# Side-chain substitutions in a minibinder against YeeF

The target is YeeF, with the sequence: MTEGGGVIKGREYSQHAMERMAPNTPQVRAELSRRAEKTAEQLGYKQGTQKYYEFCKKYVDPRNIPPSVIEDAIASTKPVAGKIVGTFVHETADVKVIVNANGKIVTVIPK

The starting minibinder has the sequence: MSVNELAAIVAEAMRSGMSPSEIKRRIKDAVDEIMEELDEDEDDEEEFDILFYLTEEVFKYIQ

In silico complex, binder last:
């Protein structure tokens, strides 16, 4: 998974979407923990505090979602307006895919 | 504040050229508030993910 997001088959994915898609392996979790800690520190959270721990724990959540599952959800559904203005949701029994108006994948949430 | 309000603030800050230190302060305050409000409900996954997405976008922008 690429820091800063990436492009898969011509579709742009956010960094967080790619992190959620990543396999749940020790190697991936170690990298995501480093990213979470960097972000927490940039936000001003202090290592060893409850807020730092809770932020990192919530942030690191790789779920091993193949790009084909995401492309299938987009192709097979009509999008509905998301909770956040300017976002749209493609939902199947397997996954909820959230895109912006430009079609960039903002995040993916497995069911 | 809601995650919707944060998204609007971030978008405007990026367009207007808000200072890196001010954007950072605003995102930290918002994350603190939203993390407390959303607490730990599975129904809030969409909002948490948008919060993380916005945080990443802000730090890429002020990099």
């Amino acid at each position: 998974m690429t820091e800063g997001g990436g492009v898969i088959k011509g579709r742009e994915y956010s960094q967080h979407a790619m992190e959620r898609m990543a396999p749940n392996t020790p190697q991936v979790r170690a990298e995501l923990s480093r990213r979470a800690e960097k972000t927490a520190e940039q936000l001003g959270y202090k290592q060893g505090t409850q807020k730092y721990y809770e932020f990192c724990k919530k942030y690191v959540d790789p779920r091993n979602i193949p790009p084909s599952v995401i492309e299938d959800a987009i192709a097979s559904t009509k999008p509905v307006a998301g909770k956040i203005v300017g976002t749209f949701v493609h939902e199947t029994a397997d996954v909820k895919v959230i895109v912006n108006a430009n079609g960039k994948i903002v995040t993916v949430i497995p069911k | 504040m809601s995650v919707n309000e944060l998204a609007a603030i971030v978008a405007e800050a990026m367009r207007s050229g808000m200072s890196p230190s001010e954007i950072k302060r605003r995102i930290k305050d918002a994350v603190d508030e939203i993390m407390e409000e959303l607490d730990e409900d599975e129904d809030d996954e969409e909002e948490f993910d948008i919060l993380f997405y916005l945080t990443e976008e802000v730090f890429k922008y002020i990099q």

All structures and outcomes described here are computational predictions, untested by experiment.

## Round 1: Met35 to Leu

Changing binder Met35 to Leu is predicted to be harmless but no improvement, so the starting design remains the parent, the best design so far. Methionine only grazes target Glu54 and Phe55, whereas leucine rests against target Lys51 and Glu54. Contacts lost elsewhere, including those with target Leu43, may offset this closer fit.

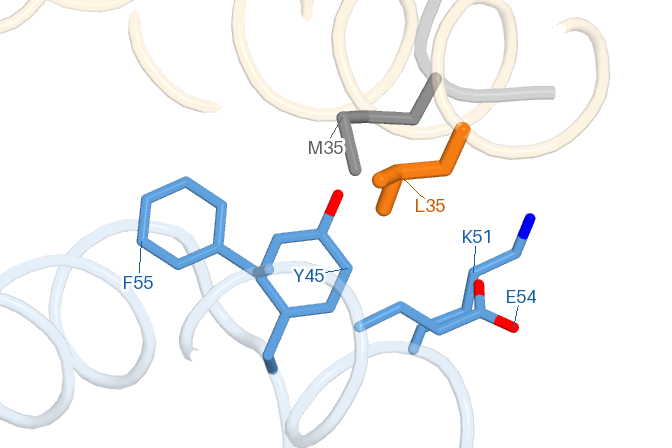
Binder Met35 (gray) to Leu (orange), with target Tyr45, Lys51, Glu54 and Phe55 in blue. Only one of the repeated predictions is pictured each time, with dashes for its possible hydrogen bonds; the description keeps to bonds found in a majority of the models.

## Round 2: Glu46 to Ala

Binder Glu46 to Ala leaves predicted binding about the same and is not kept. Alanine gives up a salt bridge to target Lys96 and a hydrogen bond to the backbone of target Lys83. These bonds seem to add little, perhaps because water competes for the same groups.

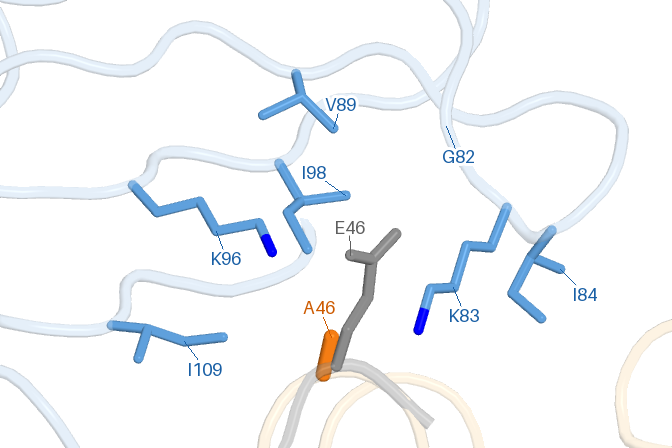
Binder Glu46 to Ala, with target Lys83, Lys96, Ile98 and Ile109.

## Round 3: Tyr53 to Leu

The substitution of binder Tyr53 to Leu is predicted to impair binding, and the parent stands. Tyrosine lies against target Ser14 and Val106, while leucine retains only Val106, suggesting that the ring covers this surface better.

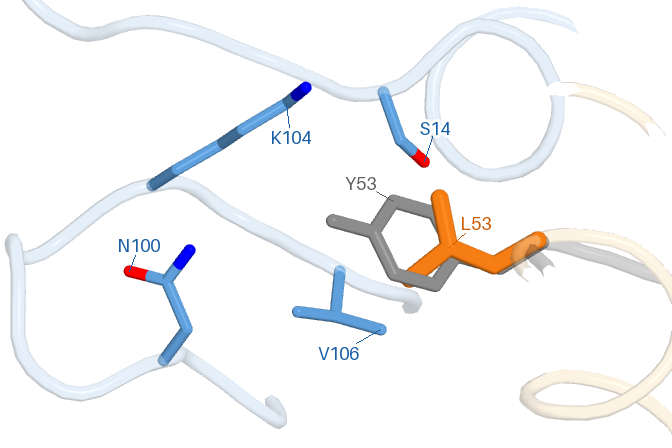
Binder Tyr53 to Leu, with target Ser14, Asn100, Lys104 and Val106.

## Round 4: Thr55 to Ile

Binder Thr55 to Ile is predicted to stabilize the complex, and this variant becomes the parent. Threonine, on the third helix, touches target Leu43; isoleucine keeps that contact and also reaches target Phe55. Replacing a hydroxyl with a larger hydrocarbon group probably suits this hydrophobic patch.

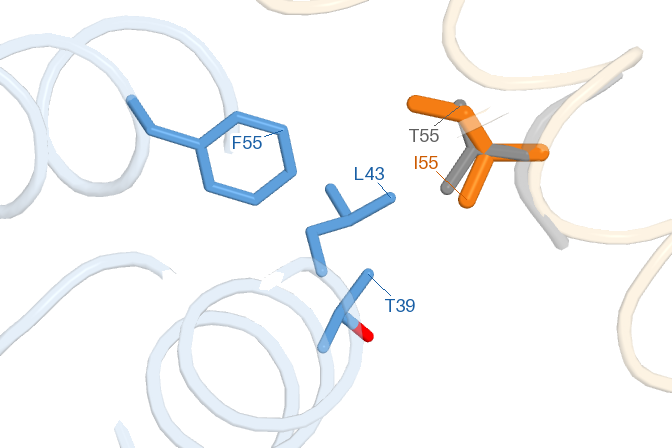
Binder Thr55 to Ile, with target Thr39, Leu43 and Phe55.

## Round 5: Asp32 to Leu

Changing binder Asp32 to Leu is predicted to be neutral and is not adopted. Aspartate, on the second helix, brushes target Tyr45 and Lys51. Leucine settles against the tyrosine, but the added packing brings no evident benefit.

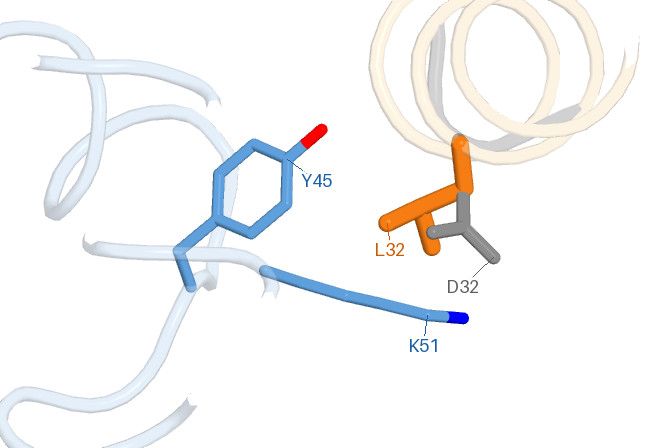
Binder Asp32 to Leu, with target Tyr45 and Lys51.

## Round 6: Glu46 to Leu

Binder Glu46 to Leu is predicted to make little difference, leaving the parent in place. Leucine preserves packing with target Lys83 and Ile98 and adds Ile109, but forfeits glutamate's polar bonds. Together with the alanine result, this points to a tolerant position.

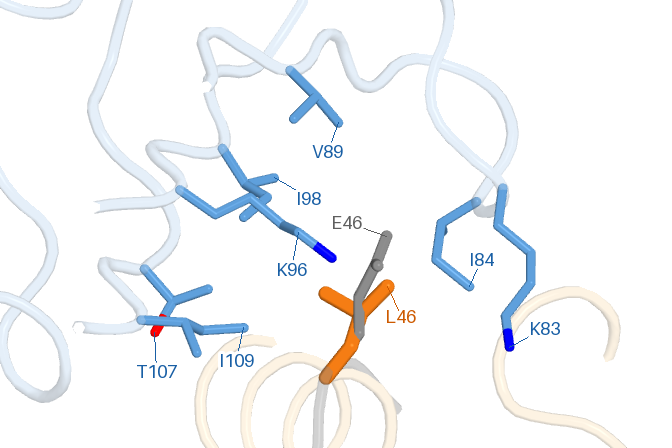
Binder Glu46 to Leu, with target Lys83, Lys96, Ile98 and Ile109.

## Round 7: Phe48 to Gln

With binder Phe48 changed to Gln, the design is predicted to bind about as tightly as the parent, which is retained. Both side chains lie against target Lys58, so this contact apparently needs no aromatic ring.

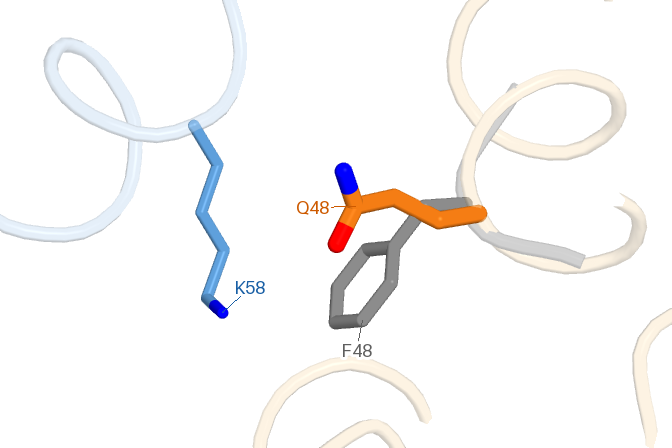
Binder Phe48 to Gln, with target Lys58.

## Round 8: Lys28 to Leu

Binder Lys28 to Leu is predicted to be neither helpful nor harmful and is set aside. Lysine contacts target Leu43 and Gly44, and leucine only Leu43. The hydrocarbon stretch of lysine may already supply what leucine offers.

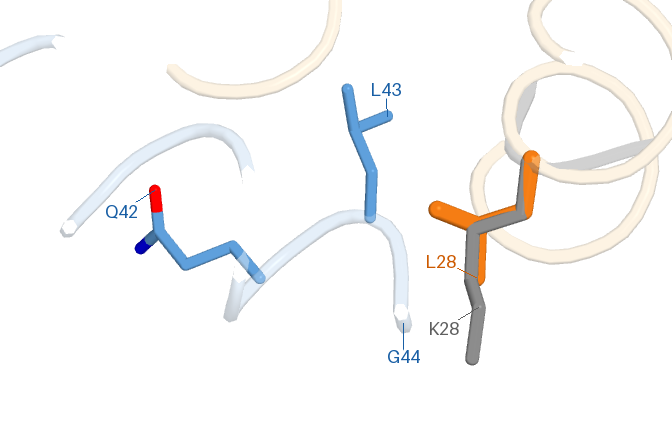
Binder Lys28 to Leu, with target Gln42, Leu43 and Gly44.

## Round 9: Val31 to Thr

The substitution of binder Val31 to Thr is predicted to improve binding and joins Ile55 in the parent. Valine, on the second helix, touches target Leu43 and Tyr45, whereas threonine meets Tyr45 and Phe55. The two side chains have similar shapes, so the gain may reflect better seating against the aromatic rings. No hydrogen bond from the new hydroxyl to the target appears.

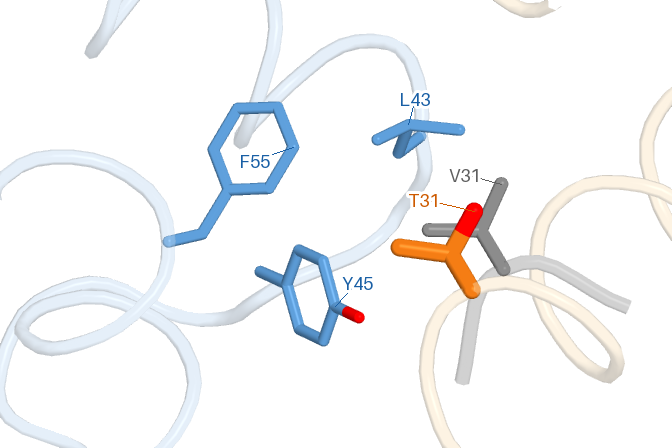
Binder Val31 to Thr, with target Leu43, Tyr45 and Phe55.

## Round 10: Asn4 to Asp

Binder Asn4 to Asp is predicted to destabilize the complex and is dropped. Asparagine, on the first helix, rests on target Ile84 and hydrogen-bonds to the backbone of target Val85. Aspartate hardly engages this segment, plausibly because its charged side chain cannot donate a hydrogen bond.

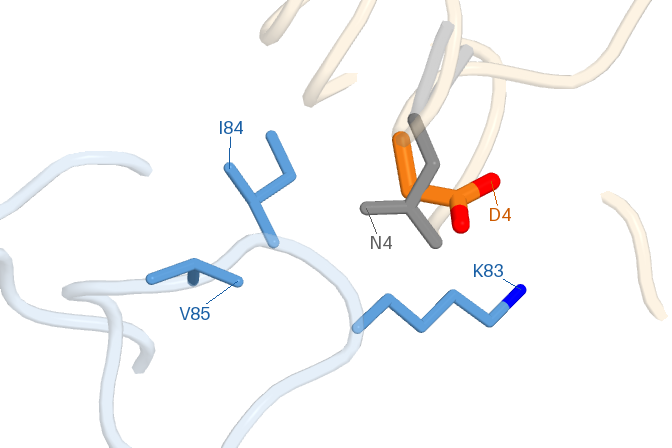
Binder Asn4 to Asp, with target Lys83, Ile84 and Val85.

## Round 11: Tyr53 to Asn

With binder Tyr53 changed to Asn, the design is predicted to bind more weakly, so tyrosine stays. Like leucine, asparagine keeps the contact with target Val106 and loses Ser14. That polar and nonpolar replacements both fall short suggests that size and shape matter here.

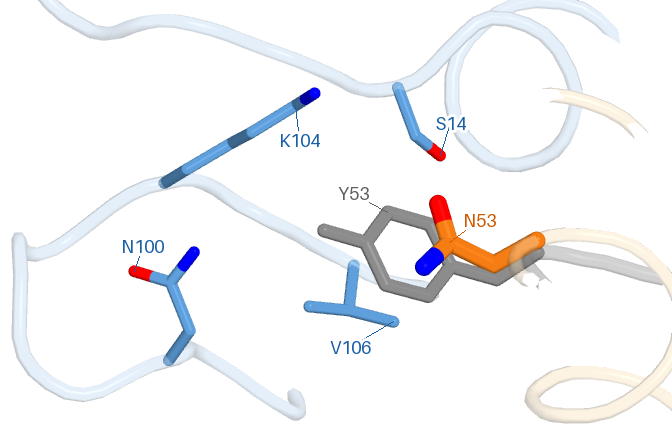
Binder Tyr53 to Asn, with target Ser14, Asn100, Lys104 and Val106.

## Round 12: Glu56 to Tyr

Binder Glu56 to Tyr is predicted to be very harmful and is rejected. Glutamate hydrogen-bonds to the backbone of target Gln15 and His16. Tyrosine instead bonds to the target's Gly4 backbone and Gln15 side chain, losing touch with His16. A carboxylate is well suited to adjacent backbone amides, an arrangement the bulky ring probably cannot reproduce.

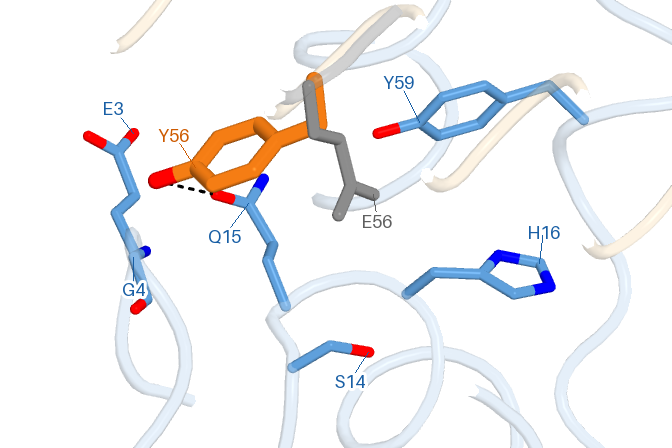
Binder Glu56 to Tyr, with target Gly4, Ser14, Gln15 and His16.

## Round 13: Glu45 to Phe

Changing binder Glu45 to Phe is predicted to destabilize the complex greatly, and the parent is unchanged. Glutamate forms salt bridges with target Arg20 and Arg63. Phenylalanine lies against both arginines and target Ile109 and Pro110, and removes a like-charge approach to target Asp61, but this apparently cannot repay the lost charge pairing.

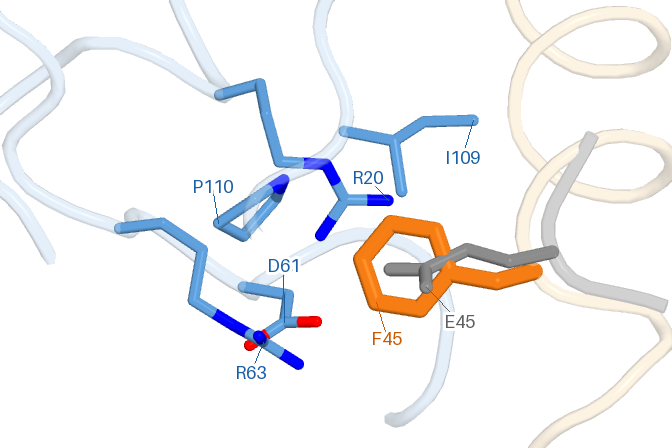
Binder Glu45 to Phe, with target Arg20, Asp61, Arg63, Ile109 and Pro110.

## Round 14: Thr31 to Leu

Binder Thr31 to Leu is predicted to impair binding severely and is discarded. Leucine keeps the contact with target Phe55 but loses Tyr45. Elsewhere, binder Lys24 loses its hydrogen bond to target Gln42, and binder Glu47 its salt bridge to target Lys83. The site seems to prefer a compact, beta-branched residue, with the longer leucine perhaps displacing the helix.

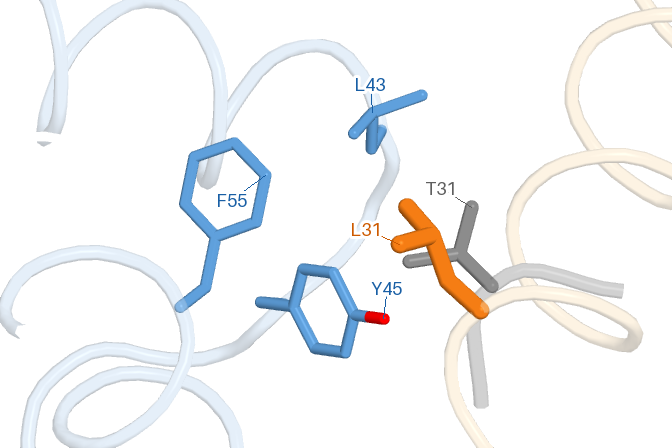
Binder Thr31 to Leu, with target Leu43, Tyr45 and Phe55.

## Round 15: Glu47 to Asp

The substitution of binder Glu47 to Asp is predicted to be helpful and is carried forward. Both acids form a salt bridge with target Lys83. Binder Ala7, Glu46 and Ile50 gain packing with target Ile84, Ile109 and Lys83, respectively, while binder Val3 and Asn4 lose contacts around target Ile84. The shorter acid may let the helices settle differently, although the contacts do not clearly explain the gain.

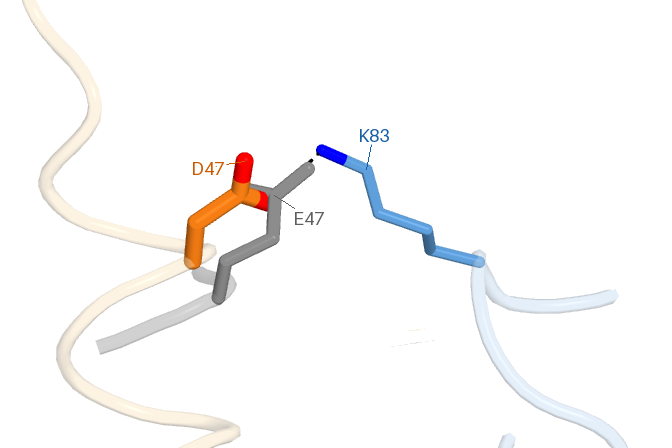
Binder Glu47 to Asp, with target Lys83.

## Round 16: Tyr53 to Asp

Binder Tyr53 to Asp is predicted to weaken binding and is not kept. In this parent, tyrosine hydrogen-bonds to target Asn100 and touches target Val106. Aspartate keeps the latter contact and trades the hydrogen bond for a salt bridge to target Lys104, which seems a poor exchange for the ring's reach.

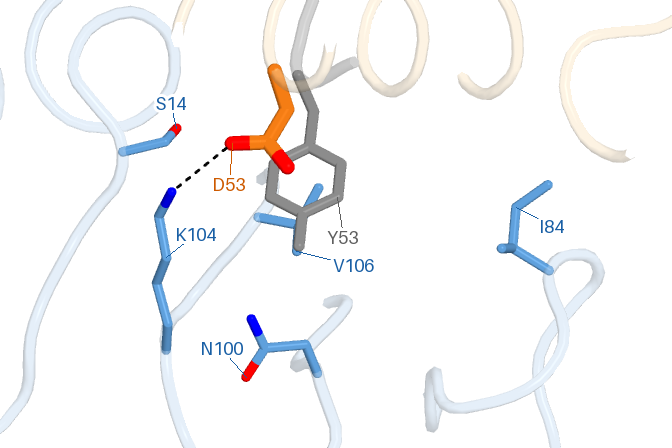
Binder Tyr53 to Asp, with target Asn100, Lys104 and Val106.

## Round 17: Val58 to Ala

With binder Val58 changed to Ala, the design is predicted to bind far more weakly, and the parent stands. Neither residue makes a persistent contact with the target, although binder Lys60 loses its salt bridge to target Glu12. The effect is presumably indirect: valine may support the binder's own fold and so position the third helix.

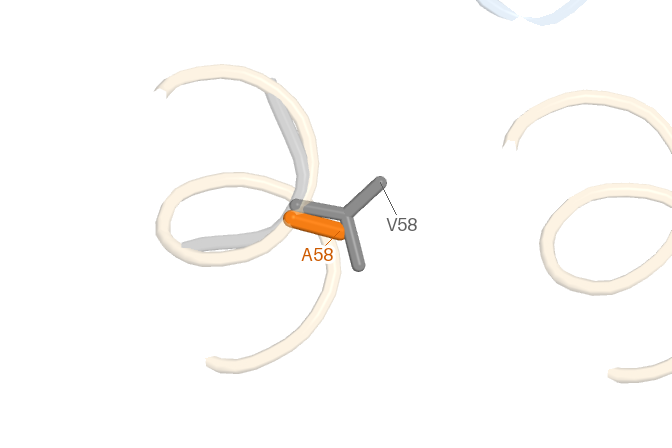
Binder Val58 to Ala, with no target residue near enough to be drawn.

## The resulting design and what YeeF asks of a binder

The best design combines Val31 to Thr, Glu47 to Asp and Thr55 to Ile. Its interface is modelled with confidence, and it is predicted to bind far more tightly than the starting design.

Its sequence is: MSVNELAAIVAEAMRSGMSPSEIKRRIKDATDEIMEELDEDEDDEEDFDILFYLIEEVFKYIQ

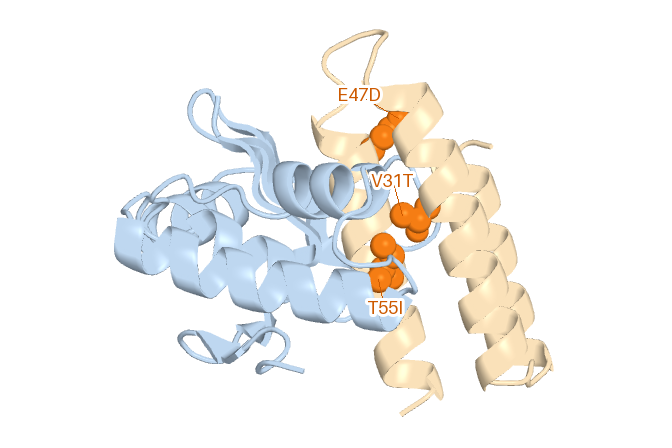
The final complex, with YeeF in pale blue, the binder in pale orange and the substituted side chains as orange spheres.

Against the target's hydrophobic patch of Leu43, Tyr45 and Phe55, the predictions favor a compact threonine at binder position 31 and a nonpolar isoleucine at 55. They also favor well-placed acids on the binder's third helix: Glu45 for target Arg20 and Arg63, Asp47 for target Lys83, and Glu56 for the target backbone at Gln15 and His16. Binder Tyr53 is preferred to every smaller replacement tried. Binder Asp49, Phe52 and Phe59 also line the modelled interface, but their importance is untested.

Binder positions 28, 32, 35, 46 and 48 tolerate the substitutions tried, without predicted gain. The predictions argue against replacing binder Glu45 or Glu56 with an aromatic residue, placing leucine at 31, turning the amide at 4 into an acid, or shrinking Val58, even though that residue makes no lasting contact with YeeF.